Researcher: The target is a CinA family protein from Lachnospiraceae, with this sequence: MQQADVLASLLIKGHITVTTAESATAGMIASLLADTPGMSECMGEAYVTYSEDAKKKLLGVKQETLDKYTVYSHEVAAEMAEGARKASGADLALSVTGVAGPGGGTSECPVGTCYVGASYKGNVITRKYVFSGDRRSVRRKAARMAITLGIAIILDEKEKI

The starting minibinder is: MIILVDLSYEEAKEVAKELKEKKLKPIGDGDLEPEEYQYFNIFDATPEILEILKKYKGVKIIK

Modeller: Every structure here, and every gain or loss, is computed rather than measured.

Researcher: What would you expect the binder changes L32S+E35L+E36D to do to the strength of binding?

Modeller: Probably weaken it, so the starting design remains the baseline. There, binder E35 rests against target F131, hydrogen-bonds to S132 and forms a salt bridge with K141, while binder E36 pairs with target R144. Leucine cannot make those polar bonds and aspartate has a shorter reach, which may explain the loss, though the variant cannot be placed reliably on the target.

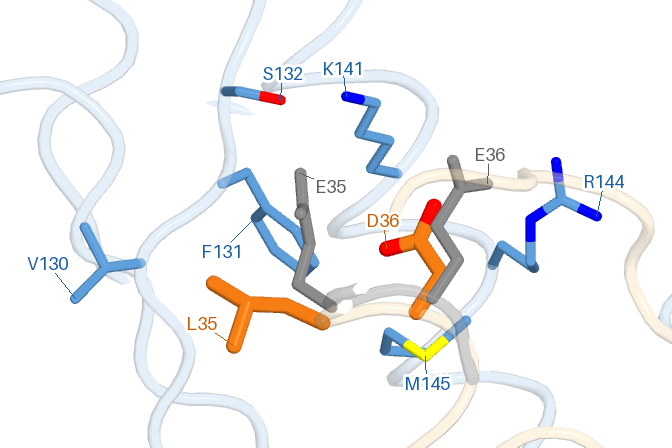
E35L and E36D laid onto the baseline pose, with old side chains gray, new ones orange and target residues, including F131, S132, K141 and R144, blue. Dashes in these pictures mark polar contacts in a single prediction; some don't hold up in repeat predictions, and the text doesn't count them.

Researcher: Is L4Y+E36D+N41K likely to hurt the interaction?

Modeller: Yes, it is predicted to hurt. In the baseline, binder strand residues L4 and N41 lie against target A152 and I151, respectively. A bulky tyrosine or charged lysine may suit that nonpolar patch poorly, but E36 is shortened too, and the new contacts are uncertain.

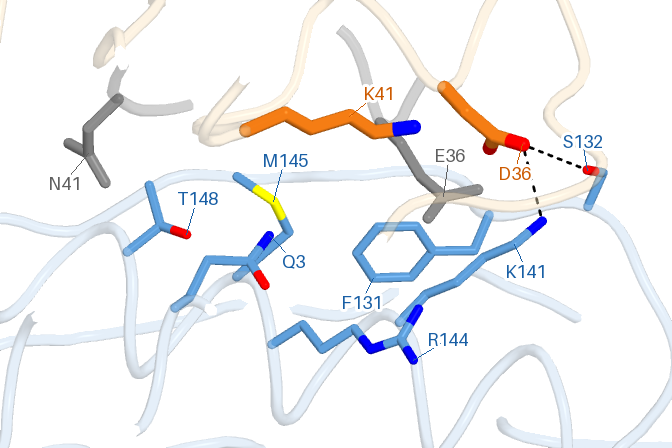
E36D and N41K, with target Q3, K141, R144 and T148.

Researcher: True or false: with D6W+L32K+K60E+I62N, the design is expected to bind less well than the baseline.

Modeller: True, predicted binding drops. Binder D6 and K60 form salt bridges with target R127 and D156, and binder I62 leans on target L155 and E159. No dependable pose emerges, but removing one paired charge, reversing another and making a hydrophobic contact polar could each contribute.

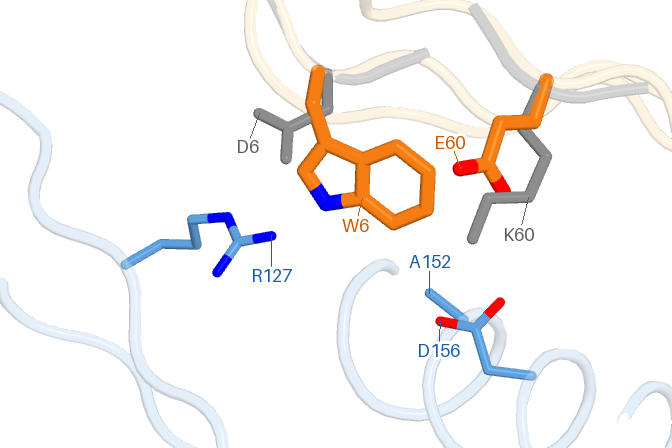
D6W and K60E laid onto the baseline pose, with target R127, A152 and D156.

Researcher: Any binding penalty from E33D+E36D+Y39E?

Modeller: Yes, a predicted penalty. Binder Y39, on the second strand, covers target R127, Y129, T148, L149 and A152. Glutamate would bring a charge to a largely nonpolar surface, a plausible cost alongside the two shortened loop acids, although the variant's position is unresolved.

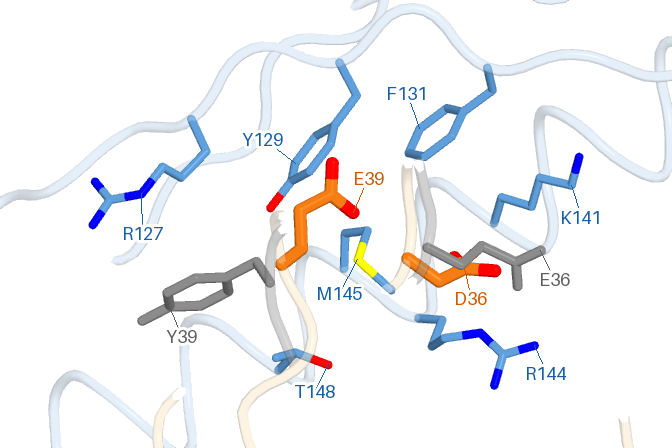
Y39E and E36D laid onto the baseline pose, with target R127, Y129, R144 and T148.

Researcher: Is the L4M+Y39L variant a stronger binder?

Modeller: Yes, it is predicted to be much stronger, and it becomes the baseline. Binder M4 keeps leucine's contact with target A152 and also reaches L155. Binder L39 gives up target R127, Y129 and A152, settling against M145, T148 and L149. Elsewhere, binder D29 and E33 gain salt bridges to target R144 and K141. A flexible methionine and a more compact leucine may seat the strands better on the target helix, but their contributions cannot be separated.

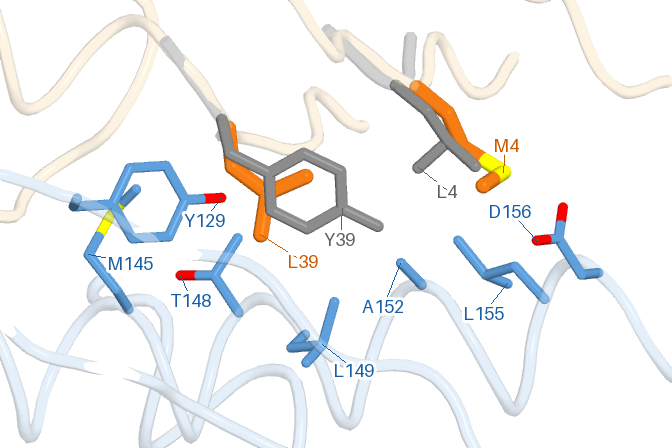
L4M and Y39L, with target M145, T148, L149, A152 and L155.

Researcher: Assess whether D6F+E35D+N41D is likely to gain or lose affinity.

Modeller: It is expected to lose a great deal, and it has no trustworthy pose. Phenylalanine cannot replace binder D6 in pairing with target R127, and a shorter acid at 35 may miss target S132 and K141. Binder N41, which in this baseline hydrogen-bonds to the backbone of target T148, would lose its side-chain donor and put a charge near I151.

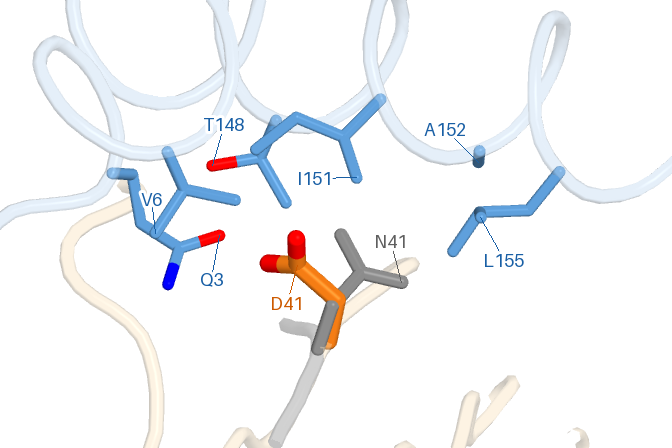
N41D laid onto the baseline pose, with target Q3, T148 and I151.

Researcher: What would you expect D29G+E35L+E36D to do to binding?

Modeller: Weaken it sharply, the prediction says. Binder D29 pairs with target R144, touches Q2 and hydrogen-bonds to the backbone of Q3. With E35 also replaced, the loop loses two acids facing a basic patch. That is a likely cause, though the new arrangement is unclear.

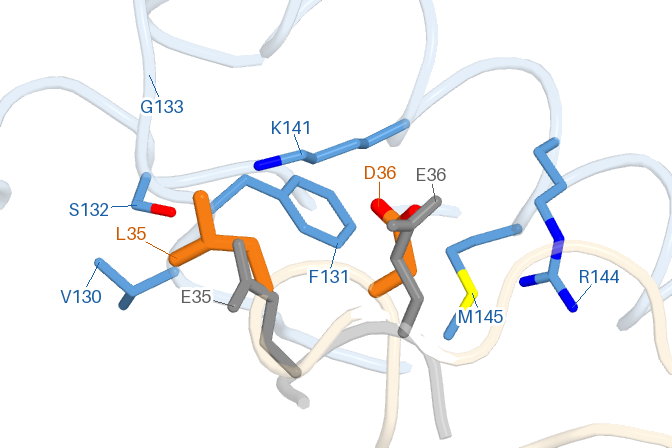
E35L and E36D laid onto the baseline pose, with target F131, S132, K141 and R144.

Researcher: Is I27Y+L32G+F43S likely to hurt the interaction?

Modeller: No, it is predicted to help, and all three changes join the baseline. Binder I27 only grazes target Q3, whereas Y27 lies against R144, and aromatic rings often sit well on arginine. Binder G32 makes no lasting contact, and S43 merely brushes target V6, where phenylalanine packs. Binder D29 and D31 gain salt bridges to target R140 and K141, and binder M4 reaches target I151, while binder E33 loses its bonds to target S132 and K141. The tyrosine is a tempting explanation, but the loops may also be rearranging.

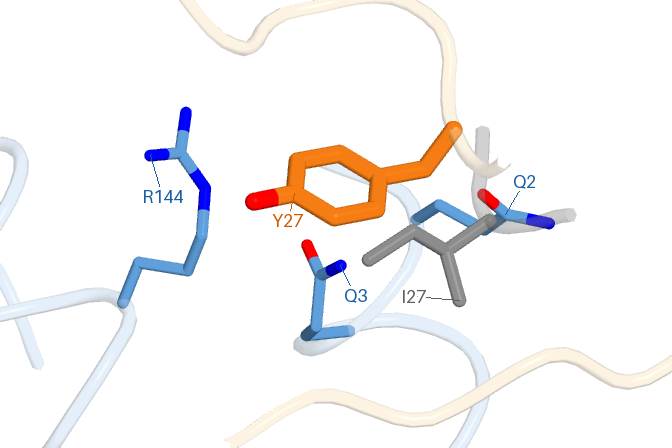
I27Y, with target Q2, Q3 and R144.

Researcher: True or false: with I2F+I42V+D44N+K60R, modelled binding falls below the baseline.

Modeller: False; it is predicted to bind better, and this is the new baseline. Binder I2 touches only target L155, while the larger F2 spans V6, L10 and L155, linking two helices. Binder R60 keeps lysine's salt bridge to target D156 and adds E159. Binder G28 and N41 gain backbone hydrogen bonds to target Q2 and Q3, though the bridge to target R140 goes. Binder positions 42 and 44 have no stable contact before or after, so F2 and R60 seem the likelier contributors.

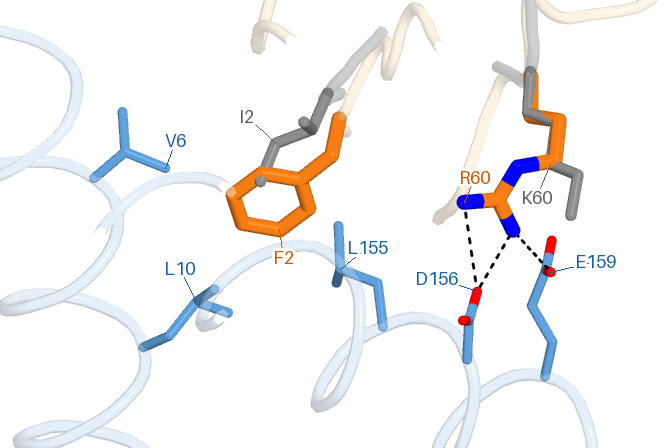
I2F and K60R, with target V6, L10, L155, D156 and E159.

Researcher: Any binding penalty from E33D+E35L+S43F?

Modeller: Yes, a large predicted penalty, with no reliable pose. Binder E33 and S43 only skim the target, so suspicion falls on losing binder E35's bonds to target S132 and K141. The ring returning at 43 could also matter.

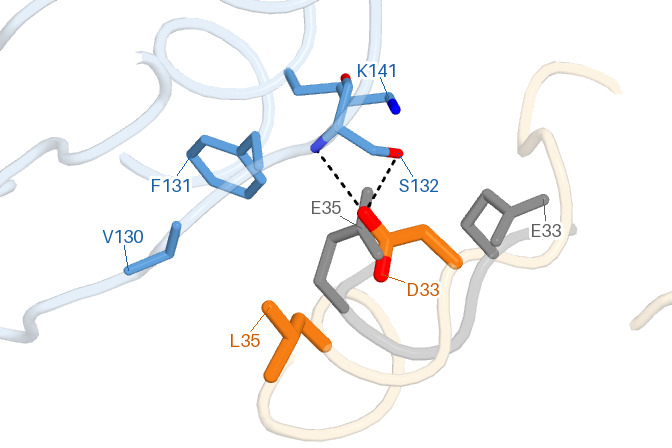
E33D and E35L, with target F131, S132 and K141.

Researcher: Is the E36D+F40K variant a stronger binder?

Modeller: No, it is modelled as far weaker. Binder E36 lies along target K141 and pairs with R144, whereas D36 holds neither, and binder G28 loses its bond to target Q2. The same charge on a side chain one carbon shorter apparently falls short. Binder position 40 hardly meets the target either way, so contacts do not reveal what the lysine costs.

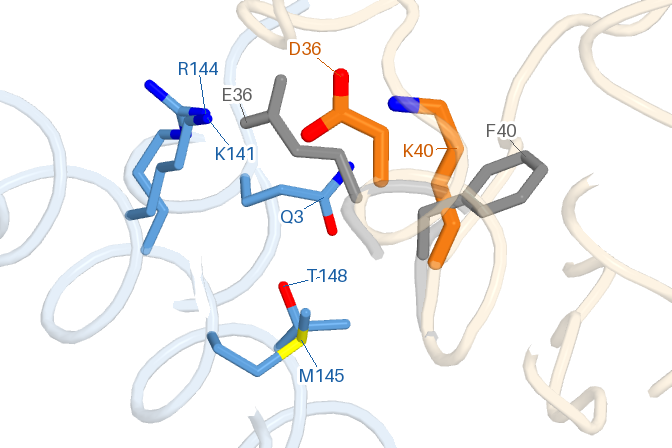
E36D and F40K, with target Q3, K141, R144 and T148.

Researcher: Assess whether E33R+E36F+F40R is likely to gain or lose affinity.

Modeller: A heavy loss is expected. The binder gives up E36's bridge to target R144 and turns positive at 33, near target K141. Charge repulsion is a reasonable guess, but the pose is too uncertain to show it.

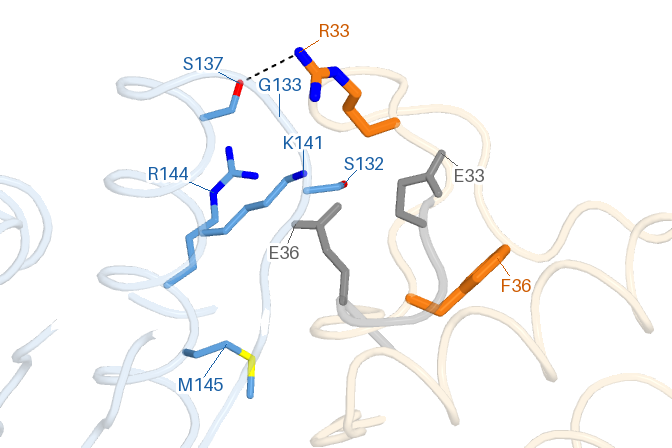
E33R and E36F, with target S132, K141 and R144.

Researcher: What would you expect from F2V+D31W+Q38K+R60V?

Modeller: Much weaker predicted binding, with no settled placement. Valine is probably too small to cover binder F2's hydrophobic patch. The design also removes the charges that pair binder D31 with target K141 and binder R60 with target D156 and E159, and alters binder Q38, which rests on target Y129. Any of these could contribute.

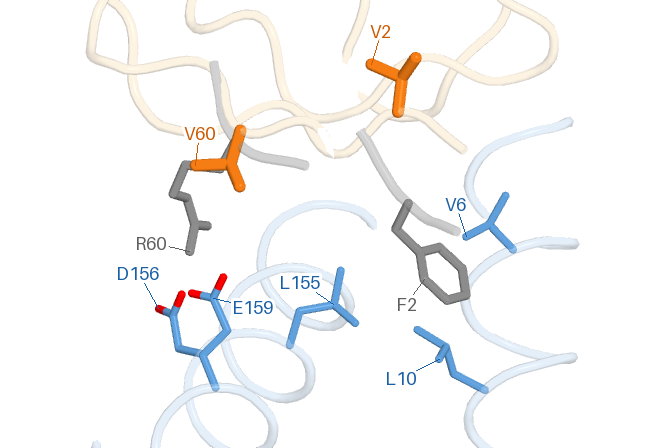
F2V and R60V laid onto the baseline pose, with target V6, L10, L155, D156 and E159.

Researcher: Is Y27V+E33D+E35L+S43F likely to hurt the interaction?

Modeller: Yes, it is predicted to hurt badly. This repeats E33D+E35L+S43F and also takes the binder's ring away from target R144. Those three already fare poorly together, and the pose is again undetermined, so the valine's own effect is unknown.

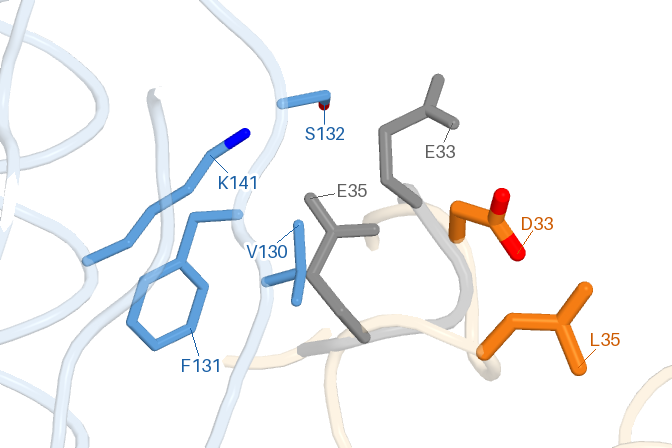
E35L and E33D, with target V130, F131, S132 and K141.

Researcher: True or false: with L39Y+S43F, the design is expected to bind less well than the baseline.

Modeller: True, predicted binding is far weaker. Both changes restore starting residues. Binder Y39 regains target R127 and A152 but leaves M145, and binder F43 presses on target V6 and I151. Meanwhile binder F2 loses target V6 and L10, and binder M4 loses target I151. The restored rings may displace better packing, so a residue's own new contacts can mislead.

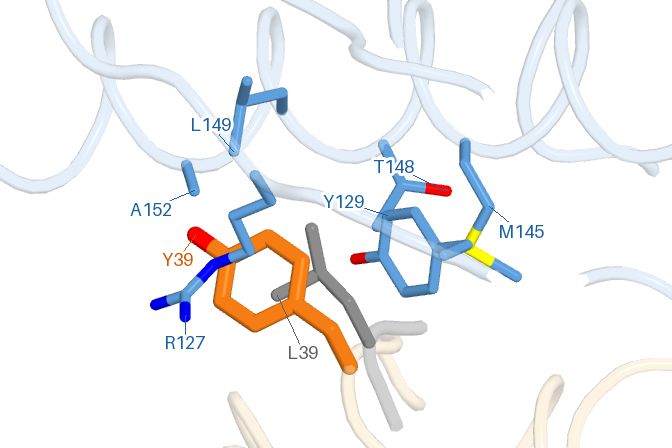
L39Y, with target R127, M145, T148, L149 and A152.

Researcher: Any binding penalty from D29F+E35D?

Modeller: Yes, a steep computed penalty. Phenylalanine cannot keep binder D29's salt bridge with target R144, and binder D35 retains its charge but may not reach both S132 and K141 on the target. Without a credible pose, both explanations remain inferences.

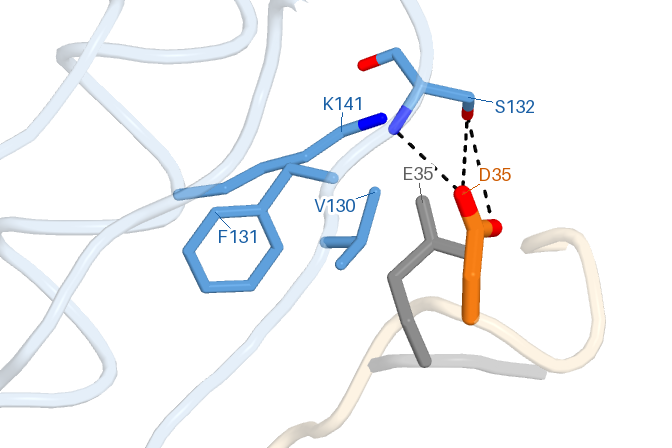
E35D, with target F131, S132 and K141.

Researcher: Is the F2I+Q38E variant a stronger binder?

Modeller: No, it is predicted to be much weaker. Binder I2 keeps target L155 but loses V6 and L10, and the backbone bonds from binder G28 and N41 to target Q2 and Q3 disappear. Binder E38 still touches target Y129. This suggests the ring helps hold the target's first helix, although the added charge at 38 may share the blame.

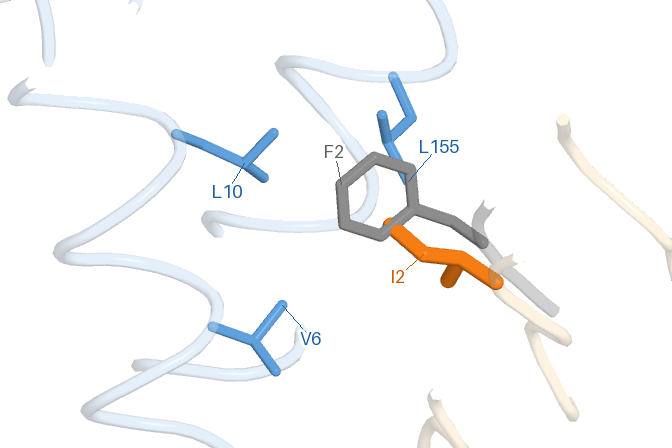
F2I, with target V6, L10 and L155.

Researcher: Assess whether D6L+E33N+E35M+E36Q is likely to gain or lose affinity.

Modeller: It is expected to lose heavily. Four binder acids become neutral: L6 trades the bridge to target R127 for contact with A152, M35 only grazes target M145, and N33 and Q36 hold nothing steadily. The binder shifts, its F2 leaving target L10 and L155 for Q2. The acids seem to set the binder's position, and new packing elsewhere apparently cannot compensate.

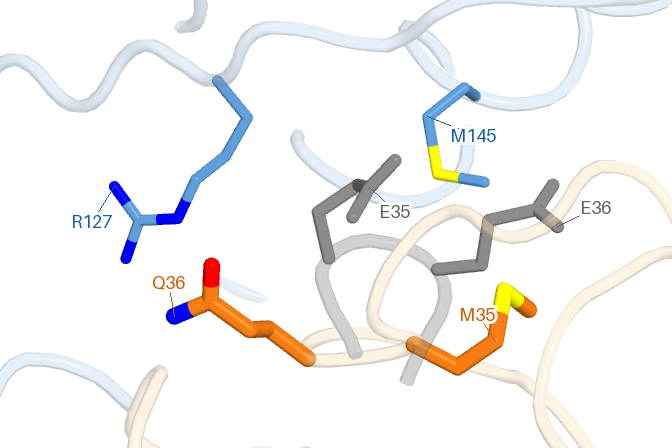
E35M and E36Q, with the baseline binder laid onto the new pose beside target R127 and M145.

Researcher: Which design comes out best overall?

Modeller: The one combining L4M+Y39L, I27Y+L32G+F43S and I2F+I42V+D44N+K60R. It has a confidently modelled interface and is predicted to bind far better than the start. Its sequence is: MFIMVDLSYEEAKEVAKELKEKKLKPYGDGDGEPEEYQLFNVSNATPEILEILKKYKGVRIIK

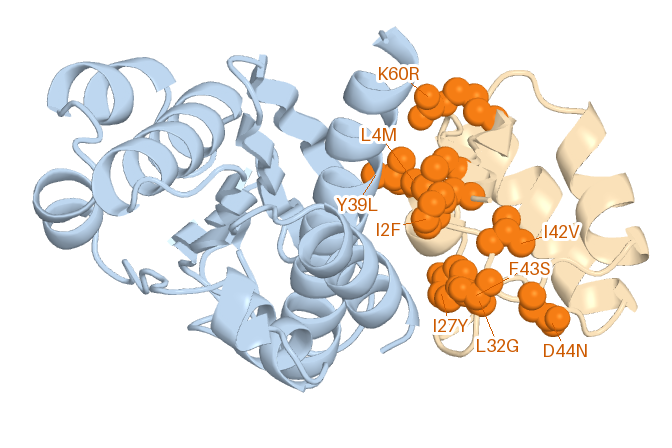
The whole final complex, with the target pale blue, the binder pale orange and side chains that differ from the start as orange spheres.

Researcher: What does this target want from a binder?

Modeller: The predictions favor well-fitted hydrophobic packing flanked by matching charges, though each position's role is inferred from grouped changes. On the binder's strands, they favor an aromatic ring at 2 for target V6, L10 and L155, methionine at 4 for target I151, A152 and L155, and leucine at 39 for target M145, T148 and L149.

In the binder's loop, they favor acids at 29, 31, 35 and 36 facing target K141 and R144, with glutamate's full length at 35 and 36, and tyrosine at 27 against target R144. Binder D6 answers target R127, binder R60 answers target D156 and E159, and binder G28 and N41 supply backbone bonds to target Q2 and Q3.

They disfavor designs that neutralize those acids, shorten those glutamates, shrink position 2, remove the positive charge at 60, put an acid at 39, or return bulky rings to 39 and 43.